# Tuning an antibody Fv against a mushroom protein

An aspartate on a surface loop, flanked in the fold by a glutamate and a glutamine, was the landmark of this binding site. It belonged to a protein from the mushroom order Agaricales, annotated as containing a Ser-Thr-rich glycosyl-phosphatidyl-inositol-anchored membrane family domain. All structures here were modelled, and every verdict came from a computed assessment of the interface, with no affinity measured.

The target sequence, possibly just one domain of the protein: MKFFATLLASSFTVATVAAQFGSALVINTPARLVEGQSALLTWSGGVAPYELSVQAGNAPGKTLEDLGKQDGTSFTWQVDIAAGTSVEFEVVDSAGSVAQSAAVTIQ

The starting Fv: VH: EVQLVESGGGLVQPGGSLRLSCATSGFELDFFSMSWVRQPPGKALEWLGFIKNAAEGETTEYSASVKGRFSISRDNSQSILYLQMNTLRAEDSATYYCARGLSSSGIFRYWGQGTSVTVSS VL: DIVMTQSPSSLAVSAGEKVTMSCKSSQSLFDSSSGKNLLAWYQQKPGQSPKLLIYWASTRSSGVPDRFTGSGSGTDFTLTINGVQAEDLAVYYCKQSRNLYTFGGGTKLELK

Numbering runs sequentially along each chain and follows no antibody scheme. Binder residues carry a VH or VL label, and unlabelled residues belong to the target.

In the starting model, that aspartate, D80, and its neighbour E65 formed salt bridges with VH R100. The VH N-terminus and CDR-H1 lay along K62 to D66, CDR-H3 covered E35 and Q78 to A82, and the CDR-L2 region met G36 and Q78. A script chose the changes, and each variant was compared with the parent sequence, meaning the best design up to that point.

Variant 1. VH E28T changed a CDR-H1 glutamate that rested against K62 and L64 and shared a backbone hydrogen bond with L64. Predicted binding was essentially unchanged, and the parent sequence stayed. Threonine kept both interactions with L64 and traded the K62 contact for a hydrogen bond to the backbone of T63. The exchange seemed roughly even, suggesting that the negative charge was dispensable.

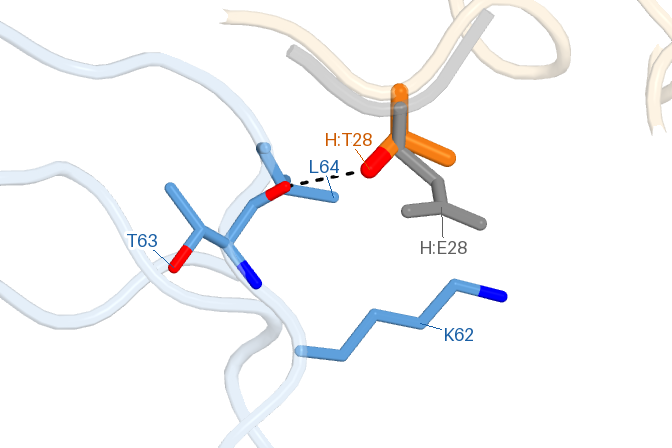
VH E28T beside K62, T63 and L64, with the old side chain in gray, the new one in orange and the target's residues in blue. The close-ups each come from a single predicted structure, whose polar contacts are dashed; a bond that most other predictions lack is treated as absent in the text.

Variant 2. VH F27Y added a hydroxyl to a CDR-H1 ring that only grazed T63, L64 and E65. This variant was expected to be a weaker binder and was dropped. It gave no reliable model of the complex, so the contacts offered no explanation. Phenylalanine here often tucks into the antibody and supports the loop, a role a polar tip might have disturbed.

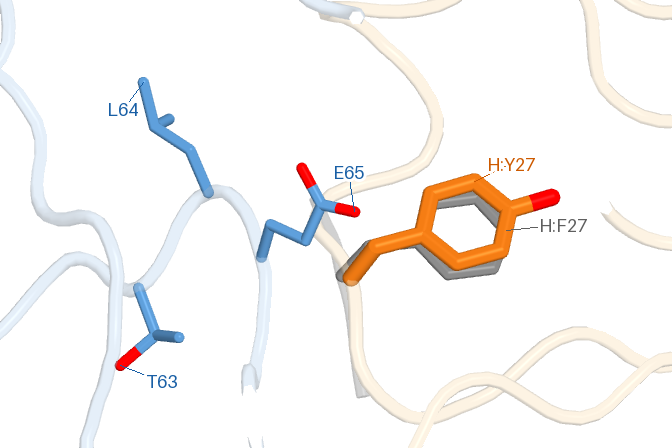
VH F27Y with T63, L64 and E65.

Variant 3. VH E28L put leucine in place of the glutamate lying against K62 and L64. Predicted binding improved, and this became the parent sequence. Leucine preserved the backbone hydrogen bond and packed against K62, T63 and L64 together. Lysine has a long hydrocarbon stem beneath its charge, and with L64 alongside, this patch probably suited a nonpolar partner better than an acid.

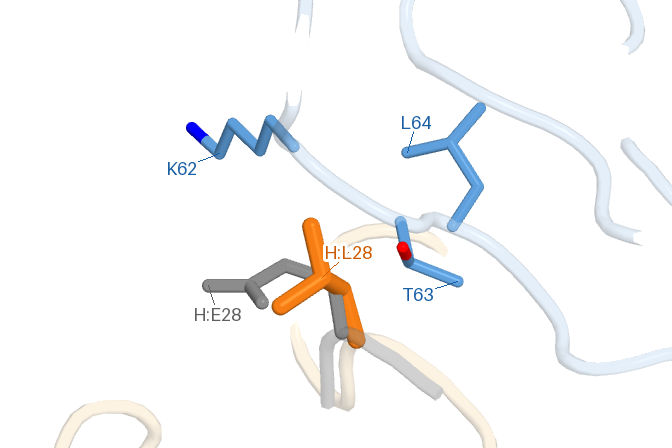
VH E28L next to K62, T63 and L64.

Variant 4. VH R100K swapped one positive residue for another at the CDR-H3 position that bridged E65 and D80. Predicted binding was sharply reduced, so arginine stayed. No dependable pose emerged for the lysine version. Arginine's broad guanidinium group can donate hydrogen bonds in several directions, and lysine's single amine was probably unable to serve both carboxylates.

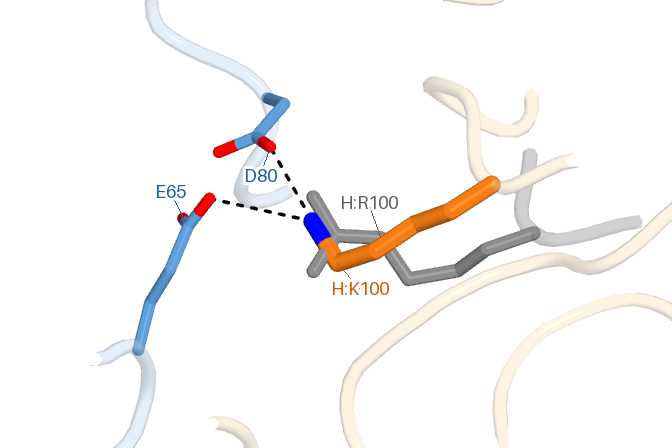
VH R100K with E65 and D80.

Variant 5. VH L28Q introduced a neutral, polar side chain where leucine covered K62, T63 and L64. The result was expected to be a weaker binder and was set aside. Glutamine held on to L64, including the backbone bond, but no longer packed on K62 or T63. Leucine's advantage therefore seemed to come from its nonpolar surface, beyond simply lacking a charge.

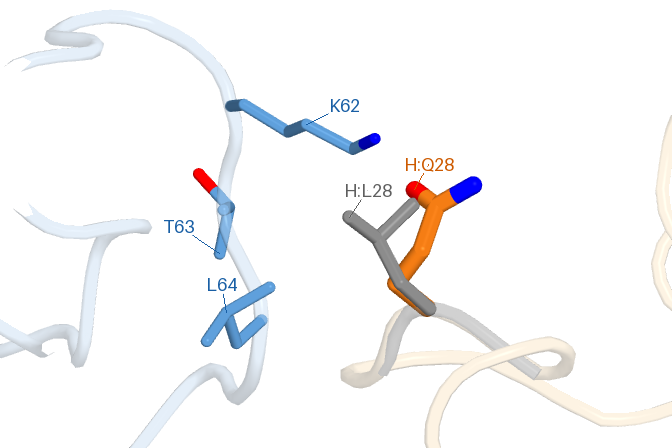
VH L28Q alongside K62, T63 and L64.

Variant 6. VL S62T added a methyl group to a CDR-L2 serine whose backbone hydrogen-bonded to Q78. It made no real difference to predicted binding, and serine was retained. Threonine formed the same bond, as might be expected when a main-chain contact meets a modest side-chain change.

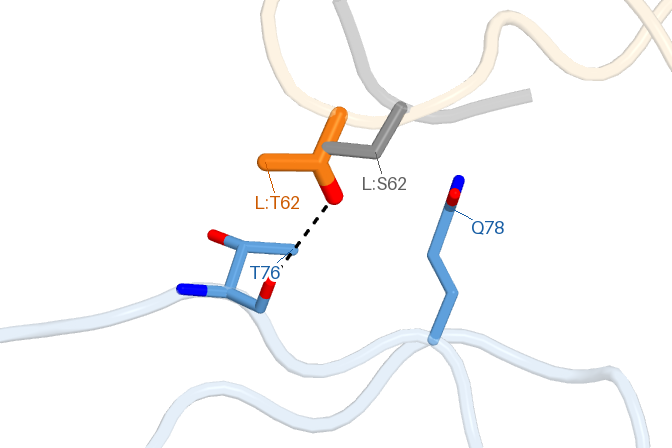
VL S62T near T76 and Q78.

Variant 7. VH L28E and VH S104L came together. The first restored glutamate against the K62 to L64 stretch, and the second replaced a CDR-H3 serine that just brushed E35. Predicted binding was reduced, and neither change was kept. VH L104 packed against E35, while VH E28 lacked leucine's contact with T63. Undoing variant 3 could have accounted for the loss, leaving the effect of VH S104L unresolved.

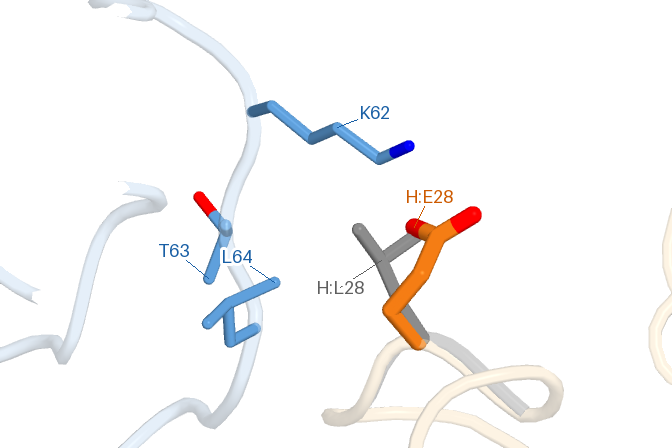
VH L28E, one of the paired changes, with K62, T63 and L64.

Variant 8. VH F31Y altered a CDR-H1 ring that lay on L64 and T85, while VH R109L removed a CDR-H3 arginine that hydrogen-bonded to Q78 and formed a salt bridge with D80. The pair was expected to make a stronger binder, and both entered the parent sequence. Tyrosine kept the ring's contacts and added packing and a hydrogen bond with K62. VH L109 settled against Q78 and D80, and VH V2 met E65. Q78 switched hydrogen-bond partners, from VL Y55 and VL R60 to VL S61. The second salt bridge to D80 was apparently expendable, though this variant could not divide the credit between its changes.

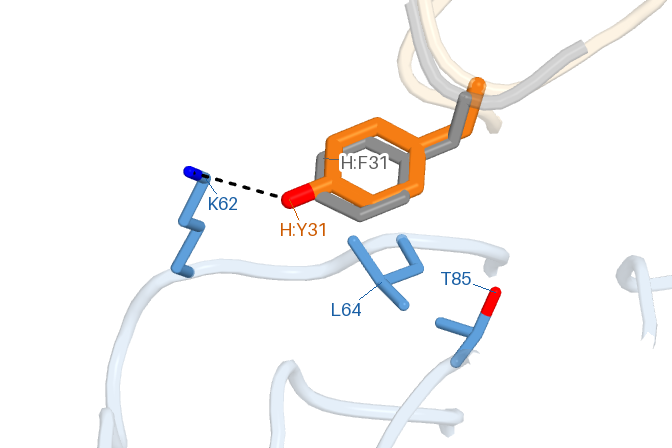
VH F31Y, one of the paired changes, with K62, L64 and T85.

Variant 9. VH S103G removed the side chain of a CDR-H3 serine that by then had no consistent contact with the target. Predicted binding improved, and glycine was carried forward. Its backbone hydrogen-bonded to that of D80, VH S104 bonded to E35, and VL Y55 regained its bond to Q78. VH L102 shifted from E35 and I81 toward Q78. Losing the serine may have let the loop settle differently, although the individual contacts could not show what drove the gain.

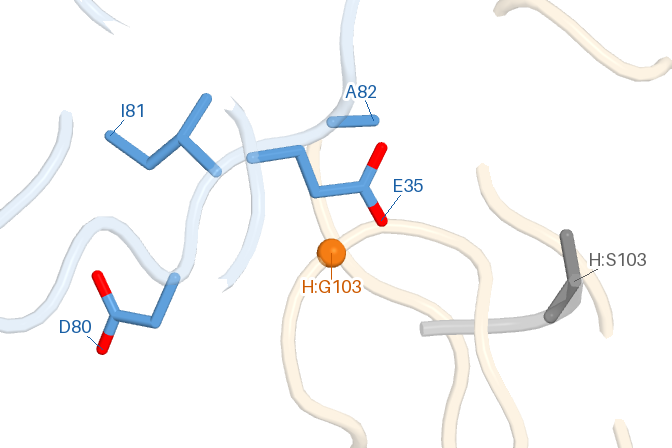
VH S103G near E35, D80, I81 and A82, with the old binder laid onto the new pose.

Variant 10. VL W56S placed a small polar residue where a CDR-L2 tryptophan rested on G36. This was expected to be a much weaker binder and was discarded. Serine made no lasting contact, and although VH F32 picked up E65, the packing of VH V2 on E65 and VH L109 on D80 disappeared. Glycine leaves the target's backbone exposed, and a broad, flat ring was probably well suited to covering it.

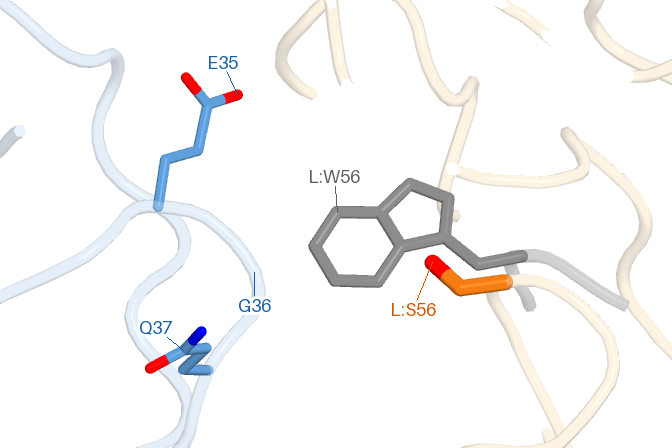
VL W56S facing E35, G36 and Q37.

Variant 11. VH Y31D substituted a short acid for the ring spanning K62, L64 and T85. Predicted binding fell steeply, and tyrosine stayed. Aspartate scarcely reached L64 and made no salt bridge with K62, while VL S62 lost its packing on Q78. A nearby opposite charge apparently could not compensate for the missing aromatic surface.

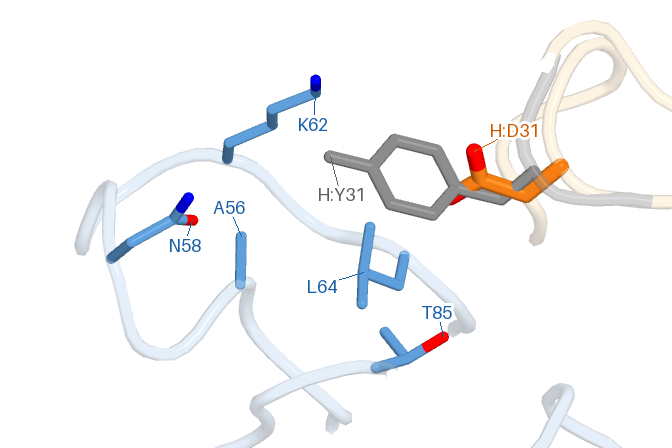
VH Y31D among A56, N58, K62, L64 and T85.

Variant 12. VH F32Y added a hydroxyl to the CDR-H1 phenylalanine that sat against I81. The model pointed to a much weaker binder, so the change was rejected. Yet tyrosine kept the I81 contact and gained a hydrogen bond to E65, with small contact shifts in CDR-L2. These contacts did not explain so large a loss. Possibly the hydroxyl crowded E65, which also partnered VH R100, or was costly to strip of water.

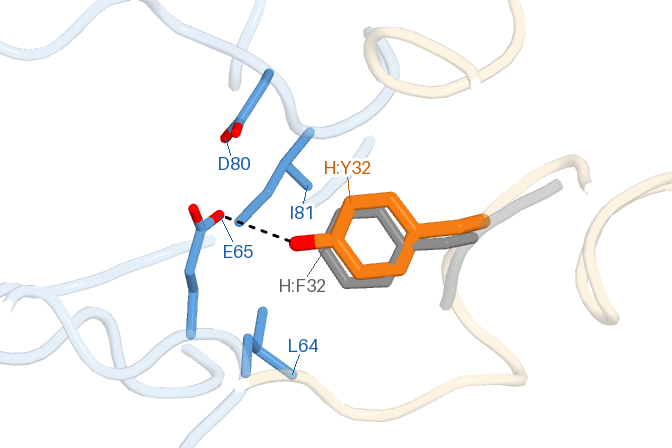
VH F32Y with L64, E65, D80 and I81.

Variant 13. VH Y31F took the hydroxyl off the ring lying on K62, L64 and T85, leaving VH L109 in place. Predicted binding was reduced, and the parent sequence stood. Phenylalanine kept L64 and T85 but lost K62, and VH F27 lost its packing on E65. This isolated a benefit of tyrosine, probably its reach toward K62. The hydrogen bond to that lysine was absent from this parent's model, so it was unlikely to be the whole reason.

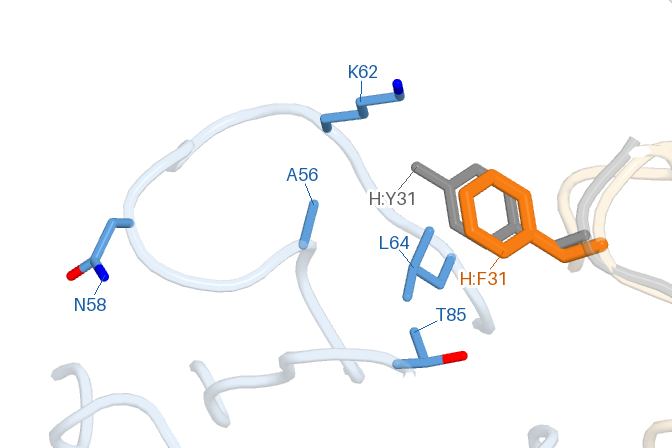
VH Y31F among A56, N58, K62, L64 and T85.

Variant 14. VH G103P put the most constrained residue in place of the glycine whose backbone bonded to D80. Predicted binding was about the same, and glycine remained. Proline made no persistent contact, and the backbone bond from VH S104 to E35 also went, as did some CDR-H3 packing. In exchange, VH L102 met E35, VL Y55 packed on Q78 and VL W56 reached Q37. The bond to D80 thus seemed optional. Glycine and proline both suit turns, which may be why either served.

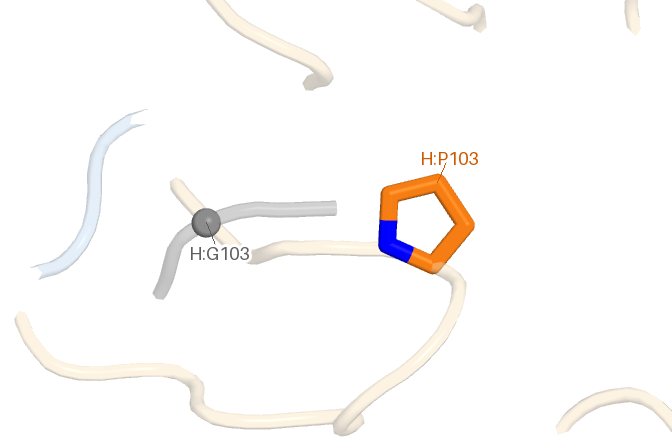
VH G103P with the old binder laid onto the new pose and no target residue close enough to be drawn.

Variant 15. VH S104N replaced a serine that hydrogen-bonded to E35 through both backbone and side chain. This variant was expected to be a stronger binder and became the parent sequence. Asparagine only skimmed E35 and A82, while VH L102 moved from Q78 back to E35. The contacts did not account for the gain, though asparagine's tolerance of unusual backbone angles may have helped the loop.

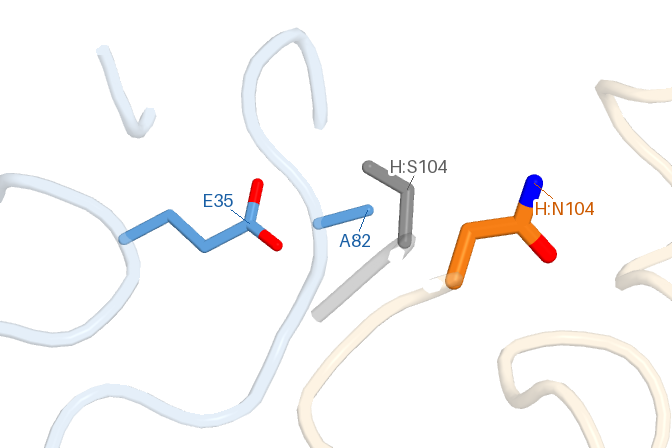
VH S104N near E35 and A82.

Variant 16. VL S61R brought a long, charged side chain to a CDR-L2 position where serine hydrogen-bonded to Q78. Predicted binding was reduced, and serine was kept. Arginine hardly touched Q78, and both VH L109 and VL S62 lost their packing on it. New contacts from VL Y55 to Q78 and VH F32 to D80 did not make up for this. Arginine was probably too large for the cluster around that glutamine.

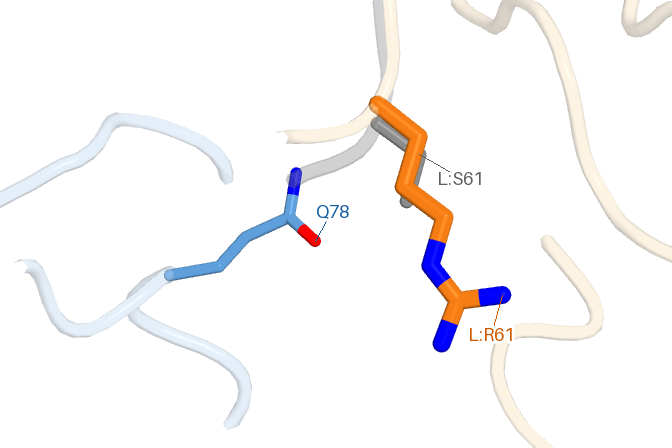
VL S61R beside Q78.

Variant 17. VH Y31R replaced the tyrosine that covered K62, L64 and T85 and was again hydrogen-bonded to K62. With it, VH L109Y enlarged the leucine resting on Q78 and D80. The combination was expected to be a far weaker binder, and neither change was adopted. No trustworthy pose was obtained. Arginine might have been repelled by K62, or tyrosine might have crowded Q78, but the two effects could not be separated.

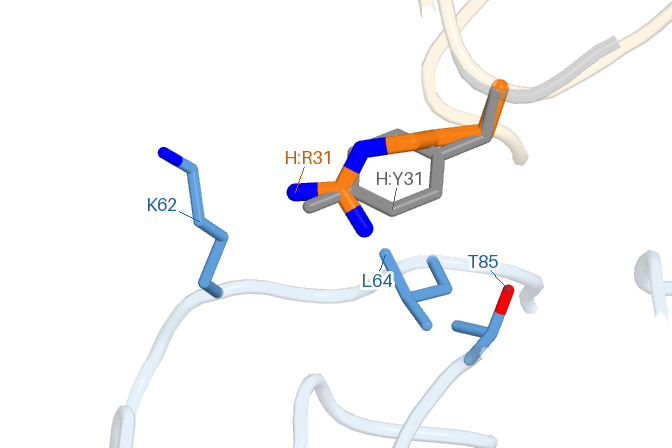
VH Y31R, one of the paired changes, with K62, L64 and T85.

The best design overall was variant 15: VH: EVQLVESGGGLVQPGGSLRLSCATSGFLLDYFSMSWVRQPPGKALEWLGFIKNAAEGETTEYSASVKGRFSISRDNSQSILYLQMNTLRAEDSATYYCARGLGNSGIFLYWGQGTSVTVSS VL: DIVMTQSPSSLAVSAGEKVTMSCKSSQSLFDSSSGKNLLAWYQQKPGQSPKLLIYWASTRSSGVPDRFTGSGSGTDFTLTINGVQAEDLAVYYCKQSRNLYTFGGGTKLELK

It carried VH E28L, VH F31Y, VH S103G, VH S104N and VH R109L, with VL unaltered. Its interface was modelled with confidence, and its predicted binding was greatly improved over the start.

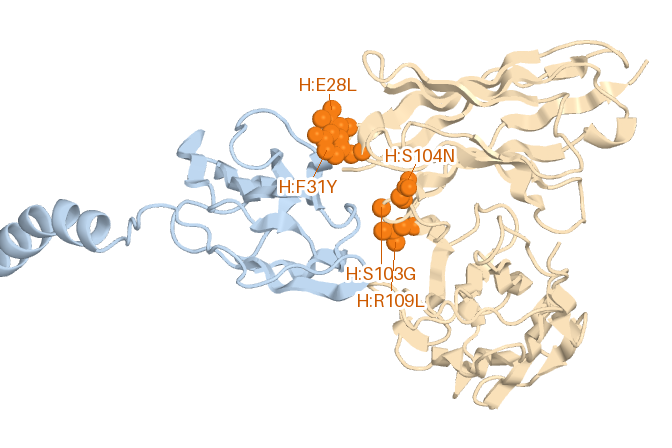
The whole final complex, with the target in pale blue, the binder in pale orange and the side chains that differ from the start as orange spheres.

For this target, the predictions favored arginine at VH 100 between E65 and D80, with nonpolar and aromatic side chains around it. Leucine at VH 28 and tyrosine at VH 31 best covered the K62 and L64 patch, phenylalanine at VH 32 met I81, and tryptophan at VL 56 lay over G36. Backbone hydrogen bonds from VH E1, VH G26 and VH L28 held the edge formed by L64 and D66. Around Q78, the preferred model used VL Y55, a small serine at VL 61 and leucine at VH 109, although that leucine was never tested alone. Beside VH L102, the CDR-H3 tip did best with glycine or proline at VH 103 and asparagine at VH 104, perhaps for reasons of shape.

The predictions argued against lysine at VH 100, hydroxyls on the rings at VH 27 and VH 32, polar side chains at VH 28, small replacements for the rings at VH 31 and VL 56, and arginine at VL 61. They generally rewarded keeping the central salt bridges and a close fit around them, while an extra hydrogen bond alone was a poor guide.